# Interface substitutions in a minibinder against a Kribbella acetyltransferase

The starting design was a helical, 73-residue minibinder that laid its fourth helix and C-terminal tail against a GCN5-related N-acetyltransferase from Kribbella. All structures and binding effects described here were computed, not measured experimentally.

Target sequence: MELTTVTGTDALLHADRLDELYRDVFGAPPWNEKPAELDAFAGRLEENAARPGFRLVTAVVGGTVRGFGAGWPTVAPFRRDRAYGTVFDELGADQVDRHLVGAFEVDELAVHPASQGLGIGRAVLTTLCAGEPSWLLTSHQAVDTVAFYRRVGWQELPSQVPEPRLAVFVSPRAAGQDVG

Starting binder: MELTEEEELKKEFLEEAKEYGPDFVKLAEEVVKNPNRALELLQKFKEEQGGNVDEEAESLVYRFLRDEYGKIF

The two are predicted to dock like this:
Amino acid sequence: MELTTVTGTDALLHADRLDELYRDVFGAPPWNEKPAELDAFAGRLEENAARPGFRLVTAVVGGTVRGFGAGWPTVAPFRRDRAYGTVFDELGADQVDRHLVGAFEVDELAVHPASQGLGIGRAVLTTLCAGEPSWLLTSHQAVDTVAFYRRVGWQELPSQVPEPRLAVFVSPRAAGQDVG
Amino acid sequence: MELTEEEELKKEFLEEAKEYGPDFVKLAEEVVKNPNRALELLQKFKEEQGGNVDEEAESLVYRFLRDEYGKIF
């Protein structure tokens, strides 16, 4: 497995191969994204690649891109649109300020269905985060995804509501950090 | 503005649900009210229908959650 990190708009050099992977992942069950939704990926990648501090990691297995992950730093003020509003409401301002603002957000992590169970997700995630404080969100309803993050040592932030919709994870502390 | 965008997504979800009949529309309305239980509600609906649920209708619920769920595989 070959891992490659690209920054900024250099990610667009991989756009065609990433588009192929995206379609294989999200054009299949359970998502079954329609052609218009699949076609939107390339434009979204271009937009995201222009974000300050954007990083993308590809995993190549046997000459084929079988996984990728992408993200960018979380800037102040913390955004409130869509899922981010729910993150803010369920964690509260103090946790968002202490743990998310200034940290690297993992925005997307995808592994080809035929290449599951080969450690690709862990390898991409670890390489993408590069030992920096990082965070991500997922749904508590994504039980396998939640289990994956726990297995790789990410820690879920406590919610201030009784039945939170979102699970927000922060990256593992580096070995040798003794303040907790 | 954020309320408008969220309301538009809920409206689009409910409108698309009409394609799959009135029982599925009732499910979709419950999903909008209880998004944190969407897949649980979908599973109960599937059991009530004897497993006889259109795969595209099922995928509509997954895509409604896509912002959180589908970013991470």
């Amino acid at each position: 497995m070959e891992l490659t990190t690209v920054t900024g708009t250099d990610a667009l050099l991989h756009a065609d191969r990433l588009d192929e992977l995206y379609r294989d992942v999200f054009g299949a069950p359970p998502w079954n994204e329609k052609p218009a939704e699949l076609d939107a990926f390339a434009g979204r990648l271009e937009e995201n690649a222009a974000r300050p501090g954007f990083r993308l990691v590809t995993a190549v297995v046997g000459g084929t891109v079988r996984g990728f992950g992408a993200g960018w730093p979380t800037v102040a003020p913390f955004r409130r649109d869509r899922a981010y509003g729910t993150v803010f409401d369920e964690l509260g301002a103090d946790q968002v300020d202490r743990h998310l603002v200034g940290a690297f957000e993992v925005d997307e992590l995808a592994v080809h269905p035929a290449s599951q169970g080969l450690g690709i997700g862990r390898a991409v995630l670890t390489t993408l985060c590069a030992g920096e404080p990082s965070w991500l969100l997922t749904s508590h309803q994504a039980v396998d995804t939640v289990a994956f993050y726990r297995r790789v040592g990410w820690q879920e932030l406590p919610s201030q509501v009784p039945e939170p919709r979102l699970a927000v994870f922060v990256s593992p502390r580096a070995a040798g950090q003794d303040v907790g | 503005m954020e309320l408008t965008e969220e309301e538009e997504l809920k409206k689009e979800f409910l409108e698309e649900a009409k394609e799959y009949g009135p029982d599925f529309v009732k499910l979709a309305e419950e999903v909008v009210k209880n998004p944190n239980r969407a897949l649980e509600l979908l599973q109960k609906f599937k059991e009530e229908q004897g497993g006889n649920v259109d795969e595209e209708a099922e995928s509509l619920v997954y895509r409604f959650l896509r912002d959180e769920y589908g970013k991470i595989f």

On binder helix 4, S59, Y62, R63 and R66 engaged the target loop spanning P30 to E33, while E68 paired with target R165. In the tail, K71 formed a salt bridge with target D107, and F73 rested against target W31 and V111. Around the start of helix 3, the backbones of binder P35, A38 and L39 hydrogen-bonded to target Q141.

## Helix 4 and its flanking contacts

In trial 1, Y62V with R63N sharply decreased predicted affinity. Binder Y62 had lain against target P30, and R63 had hydrogen-bonded to the backbone of target W31 and N32. The variant could not be placed reliably, perhaps because the shorter side chains covered too little of this loop.

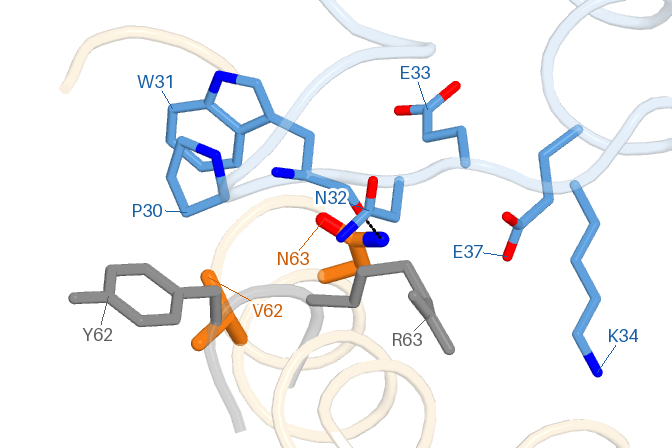
Binder Y62V and R63N near target P30, W31 and N32, with old side chains gray, new ones orange and target residues blue. Here and below, any dashes link polar atoms that lie close in one sampled model; the text follows the consensus of the predictions, so the two can differ.

Trial 2 combined N36E with K71L and left predicted affinity about the same. Binder E36 stayed against target R165 and added a backbone hydrogen bond to target Q141. L71 exchanged the salt bridge to target D107 for packing on target L137, T138 and S139. Binder I72 gained contacts and E68 lost its salt bridge, so gains and losses may have balanced.

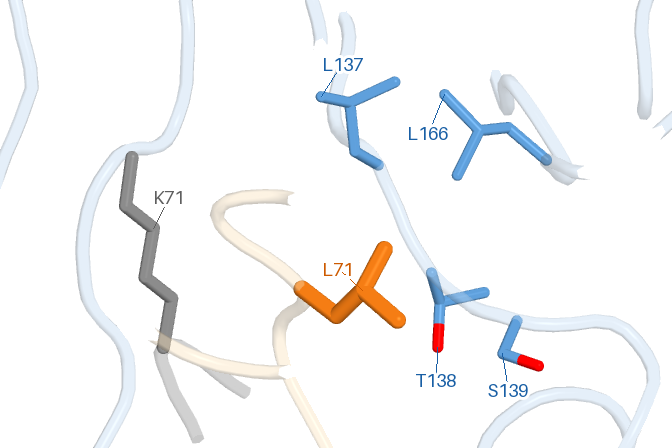
Binder K71L beside target L137, T138 and S139, with the old binder superposed on the new pose.

L39K and S59R, in trial 3, produced a large decrease in predicted affinity, and no dependable pose emerged. The small binder S59 had hydrogen-bonded to target N32 and the P30 backbone, where arginine may not fit. Replacing binder L39, which packed against target Q141, could also have contributed.

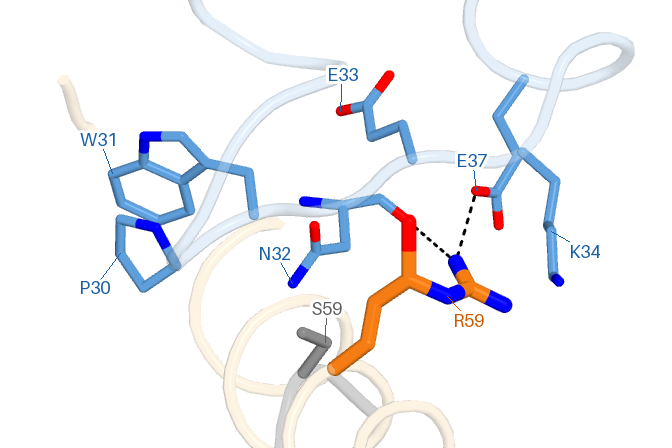
Binder S59R beside target P30, W31 and N32.

Trial 4 paired Y62V with R63Y, and predicted affinity decreased steeply, leaving the binding mode unresolved. An aromatic residue at binder position 63 thus also failed alongside V62. Valine, short and poorly suited to helices, was a plausible common cause, although it was never tested alone.

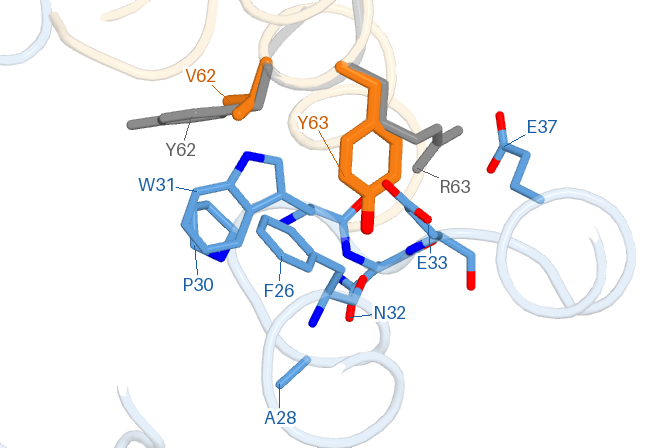
Binder Y62V and R63Y, superposed on the earlier pose, near target P30, W31 and E33.

With E40A and R66K in trial 5, predicted affinity was essentially unchanged. Binder position 40 only grazed target Q141 in either form. K66 preserved the packing on target F26 and W31 and the salt bridge to target E33, suggesting that the lost bridge to target E108 was dispensable.

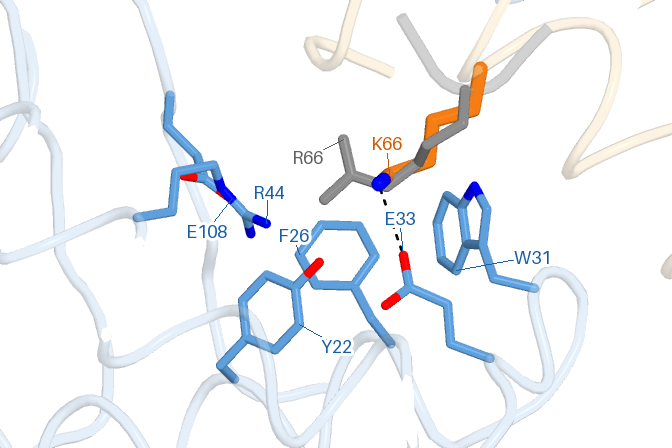
Binder R66K among target F26, W31, E33 and E108.

Trial 6, R66T with E68R, decreased predicted affinity and gave no reliable pose. Threonine could not reproduce the salt bridges of binder R66, and R68 put a positive charge where glutamate had paired with target R165. Either change could have been responsible.

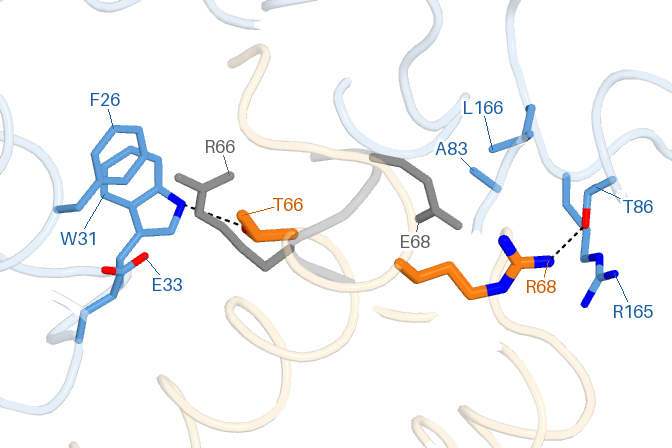
Binder R66T and E68R with target W31, E33 and R165.

## The tail and the adjoining helix face

R37K and I72H increased predicted affinity in trial 7, and this variant replaced the starting design as the baseline. Binder position 37 remained peripheral. Whereas I72 had only brushed the target, H72 packed along target V106, D107 and E108, hydrogen-bonded to the V106 backbone, and bonded through its own backbone to target T138. Binder F73 also gained contact with target Q141. A polar ring plausibly suited these partly acidic strands, although its effect was not isolated.

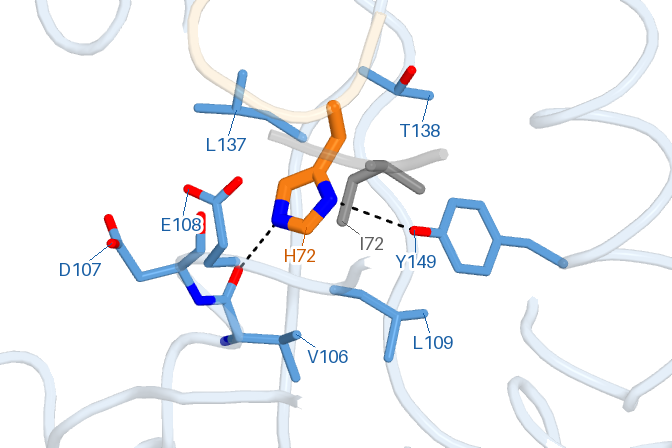
Binder I72H against target V106, D107, E108 and T138.

Trial 8 introduced R66F and F73D, which greatly decreased predicted affinity. The variant had no trustworthy placement. Binder F73 had packed against target W31, S139 and Q141, a setting probably unfavorable for a carboxylate, while F66 lacked the charge to pair with target E33 and E108.

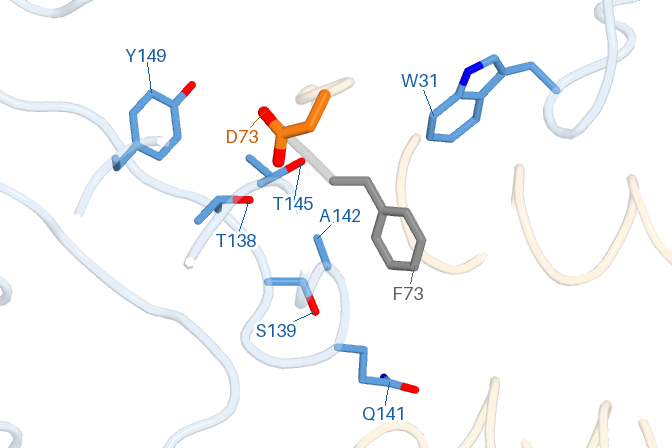
Binder F73D, superposed on the earlier pose, near target W31, S139 and Q141.

After R63K and R66I in trial 9, predicted affinity held roughly steady. Binder K63 gave up arginine's hydrogen bonds to the target loop, and I66 retained only packing on target W31. New contacts may have compensated, including a salt bridge from binder E56 to target K34 and packing of binder H72 on target Y22.

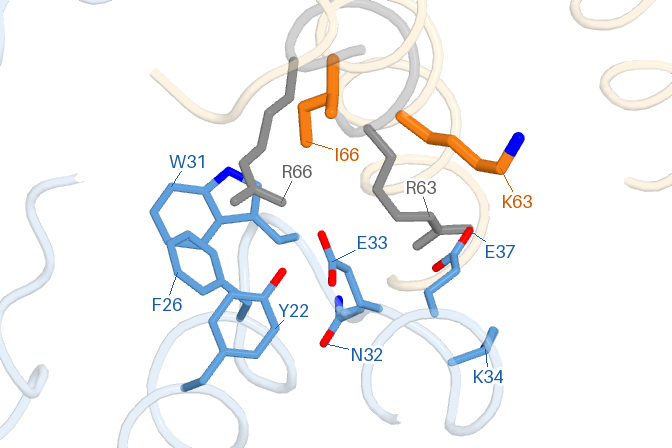
Binder R63K and R66I near target W31, E33 and E37.

Trial 10, E16D with Y62M, made no appreciable difference to predicted affinity. Shortening binder E16 removed a salt bridge to target K34. M62 covered target P30 and W31 as tyrosine had, suggesting that this site needed nonpolar reach more than an aromatic ring.

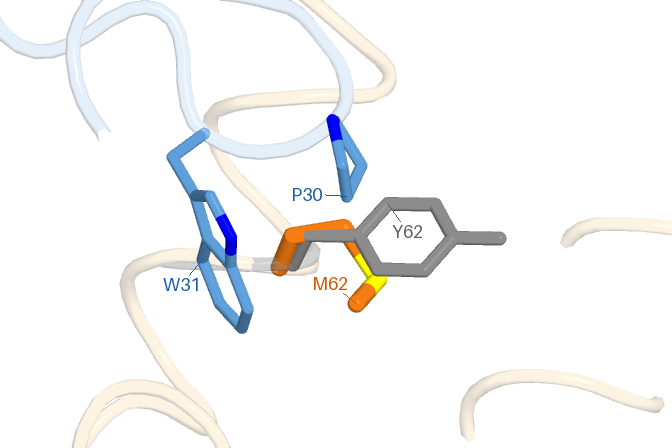
Binder Y62M against target P30 and W31.

## The end of helix 4 and neighboring sites

In trial 11, D67Y and E68L increased predicted affinity, and both entered the baseline. Binder D67 had scarcely reached target R82, whereas Y67 packed against and hydrogen-bonded to target E33 and E37. L68 gave up the salt bridge to target R165. Tyrosine's ring and hydroxyl, together with reduced negative charge near an acidic surface, may have outweighed that loss.

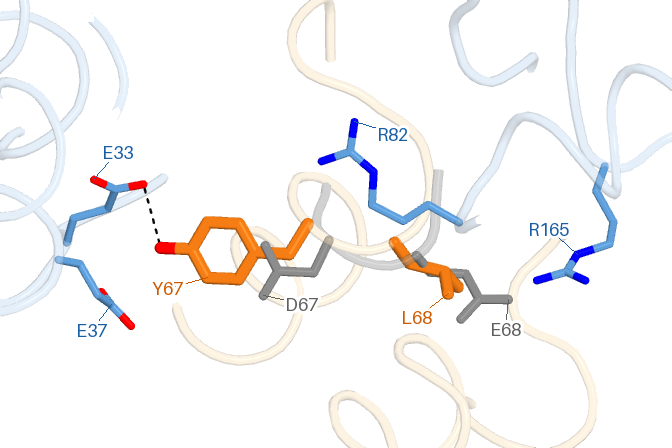
Binder D67Y and E68L with target E33, E37, R82 and R165.

E55F and R66Q followed in trial 12, decreasing predicted affinity. Binder F55 lost glutamate's hydrogen bond to target N32. Q66 hydrogen-bonded to target E33 but lacked arginine's salt bridges and its packing on target F26 and W31. Because the tolerated K66 and I66 both retained contact with target W31, lost packing may have mattered more than lost charge.

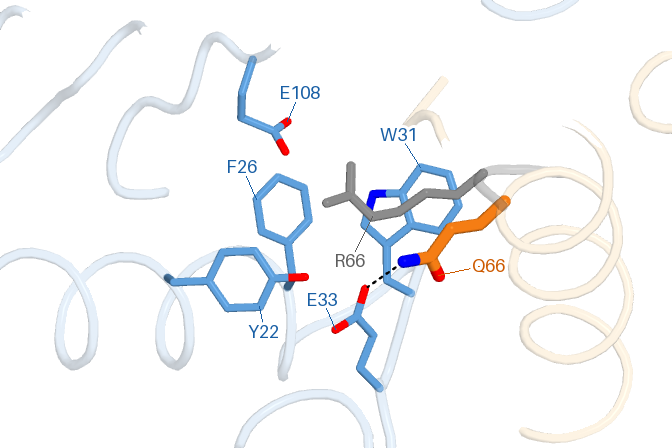
Binder R66Q among target F26, W31, E33 and E108.

Trial 13 combined S59P with Y69R, and predicted affinity decreased sharply, with no credible pose. Proline removed the serine hydroxyl and may have distorted helix 4. Binder Y69 had lain against target S139, R165 and L166, where arginine risked charge repulsion.

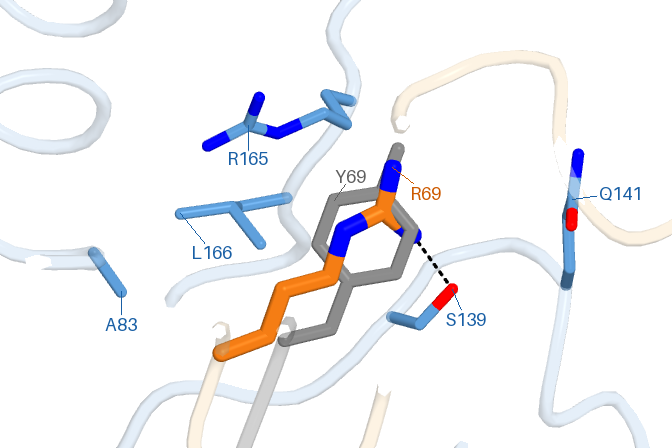
Binder Y69R near target S139, R165 and L166.

For L68E and H72Q, in trial 14, predicted affinity decreased. Binder E68 recovered its salt bridge to target R165. Q72 kept histidine's hydrogen bonds but lost packing on target V106, L137 and T138, and binder Y67 no longer packed on target E33. The restored bridge apparently could not offset the looser fit.

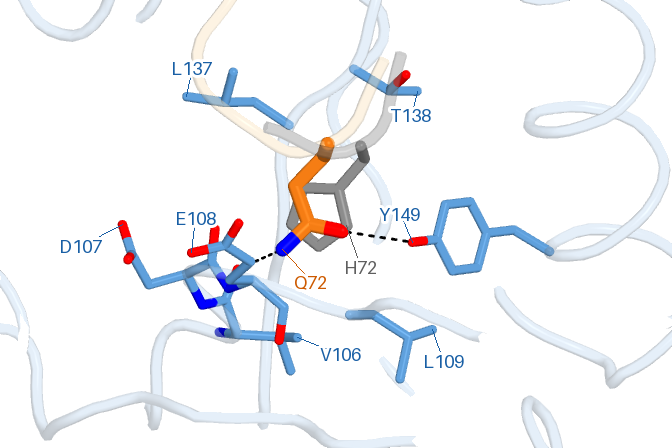
Binder H72Q beside target V106, L137, T138 and Y149.

Trial 15, L39H with S59D, brought a large decrease in predicted affinity. Binder H39 still engaged target Q141, but D59 made no stable contact and the pose shifted. Hydrogen bonds from binder P35 to target Q141 and from binder E55 to target N32 disappeared. Aspartate probably could not replace serine as a donor to the target backbone.

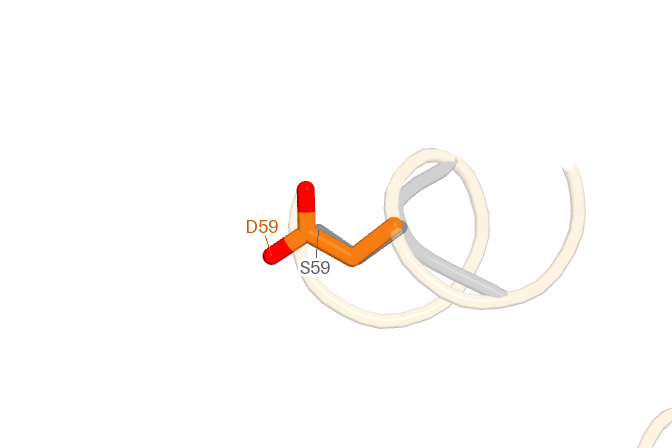
Binder S59D, with the old binder superposed on the new pose and no target residue near enough to draw.

K44E and K71R increased predicted affinity in trial 16 and were retained. Binder position 44 had no persistent target contact before or after. K71 had packed on target D107 and E108, close to the like-charged target R82. R71 instead formed a salt bridge with target E37 and lay against target R44, despite their shared charge. Binder H72 lost its contacts with target V106. The new bridge may explain the gain, although a contribution from K44E could not be excluded.

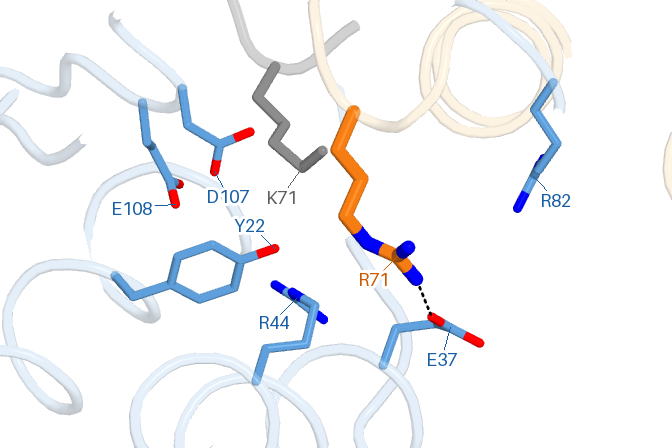
Binder K71R among target E37, R44, R82 and D107.

## The assembled interface

The best design carried R37K, K44E, D67Y, E68L, K71R and I72H, and its predicted affinity was far above that of the starting design.

Final binder: MELTEEEELKKEFLEEAKEYGPDFVKLAEEVVKNPNKALELLQEFKEEQGGNVDEEAESLVYRFLRYLYGRHF

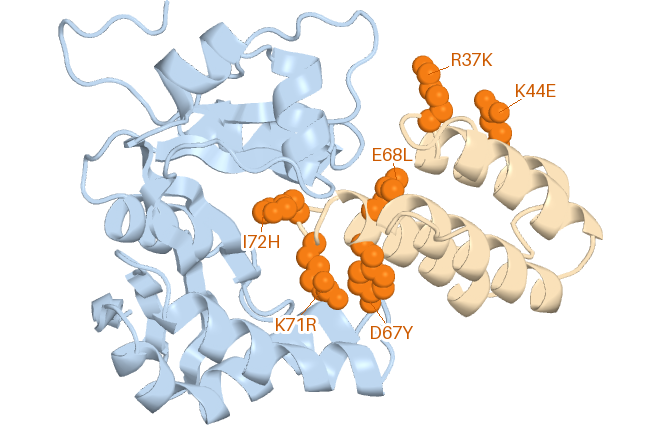
The final complex, with the target pale blue, the binder pale orange and side chains that differ from the start as orange spheres.

Because substitutions came in pairs, individual preferences remained inferences. Along the target P30–E33 loop, the predictions favored a small hydrogen-bond donor at binder position 59, tyrosine or methionine at 62, a long basic residue at 63, and a side chain at 66 that packed on target W31. They also favored binder Y67 and R71 facing target E37, histidine at 72 against the target strands, and retention of binder L39, Y69 and F73 around target S139 and Q141. A salt bridge from binder position 68 appeared unnecessary. The predictions argued against designs with charge or proline at 59, valine at 62, threonine or glutamine at 66, arginine at 68 or 69, or aspartate at 73.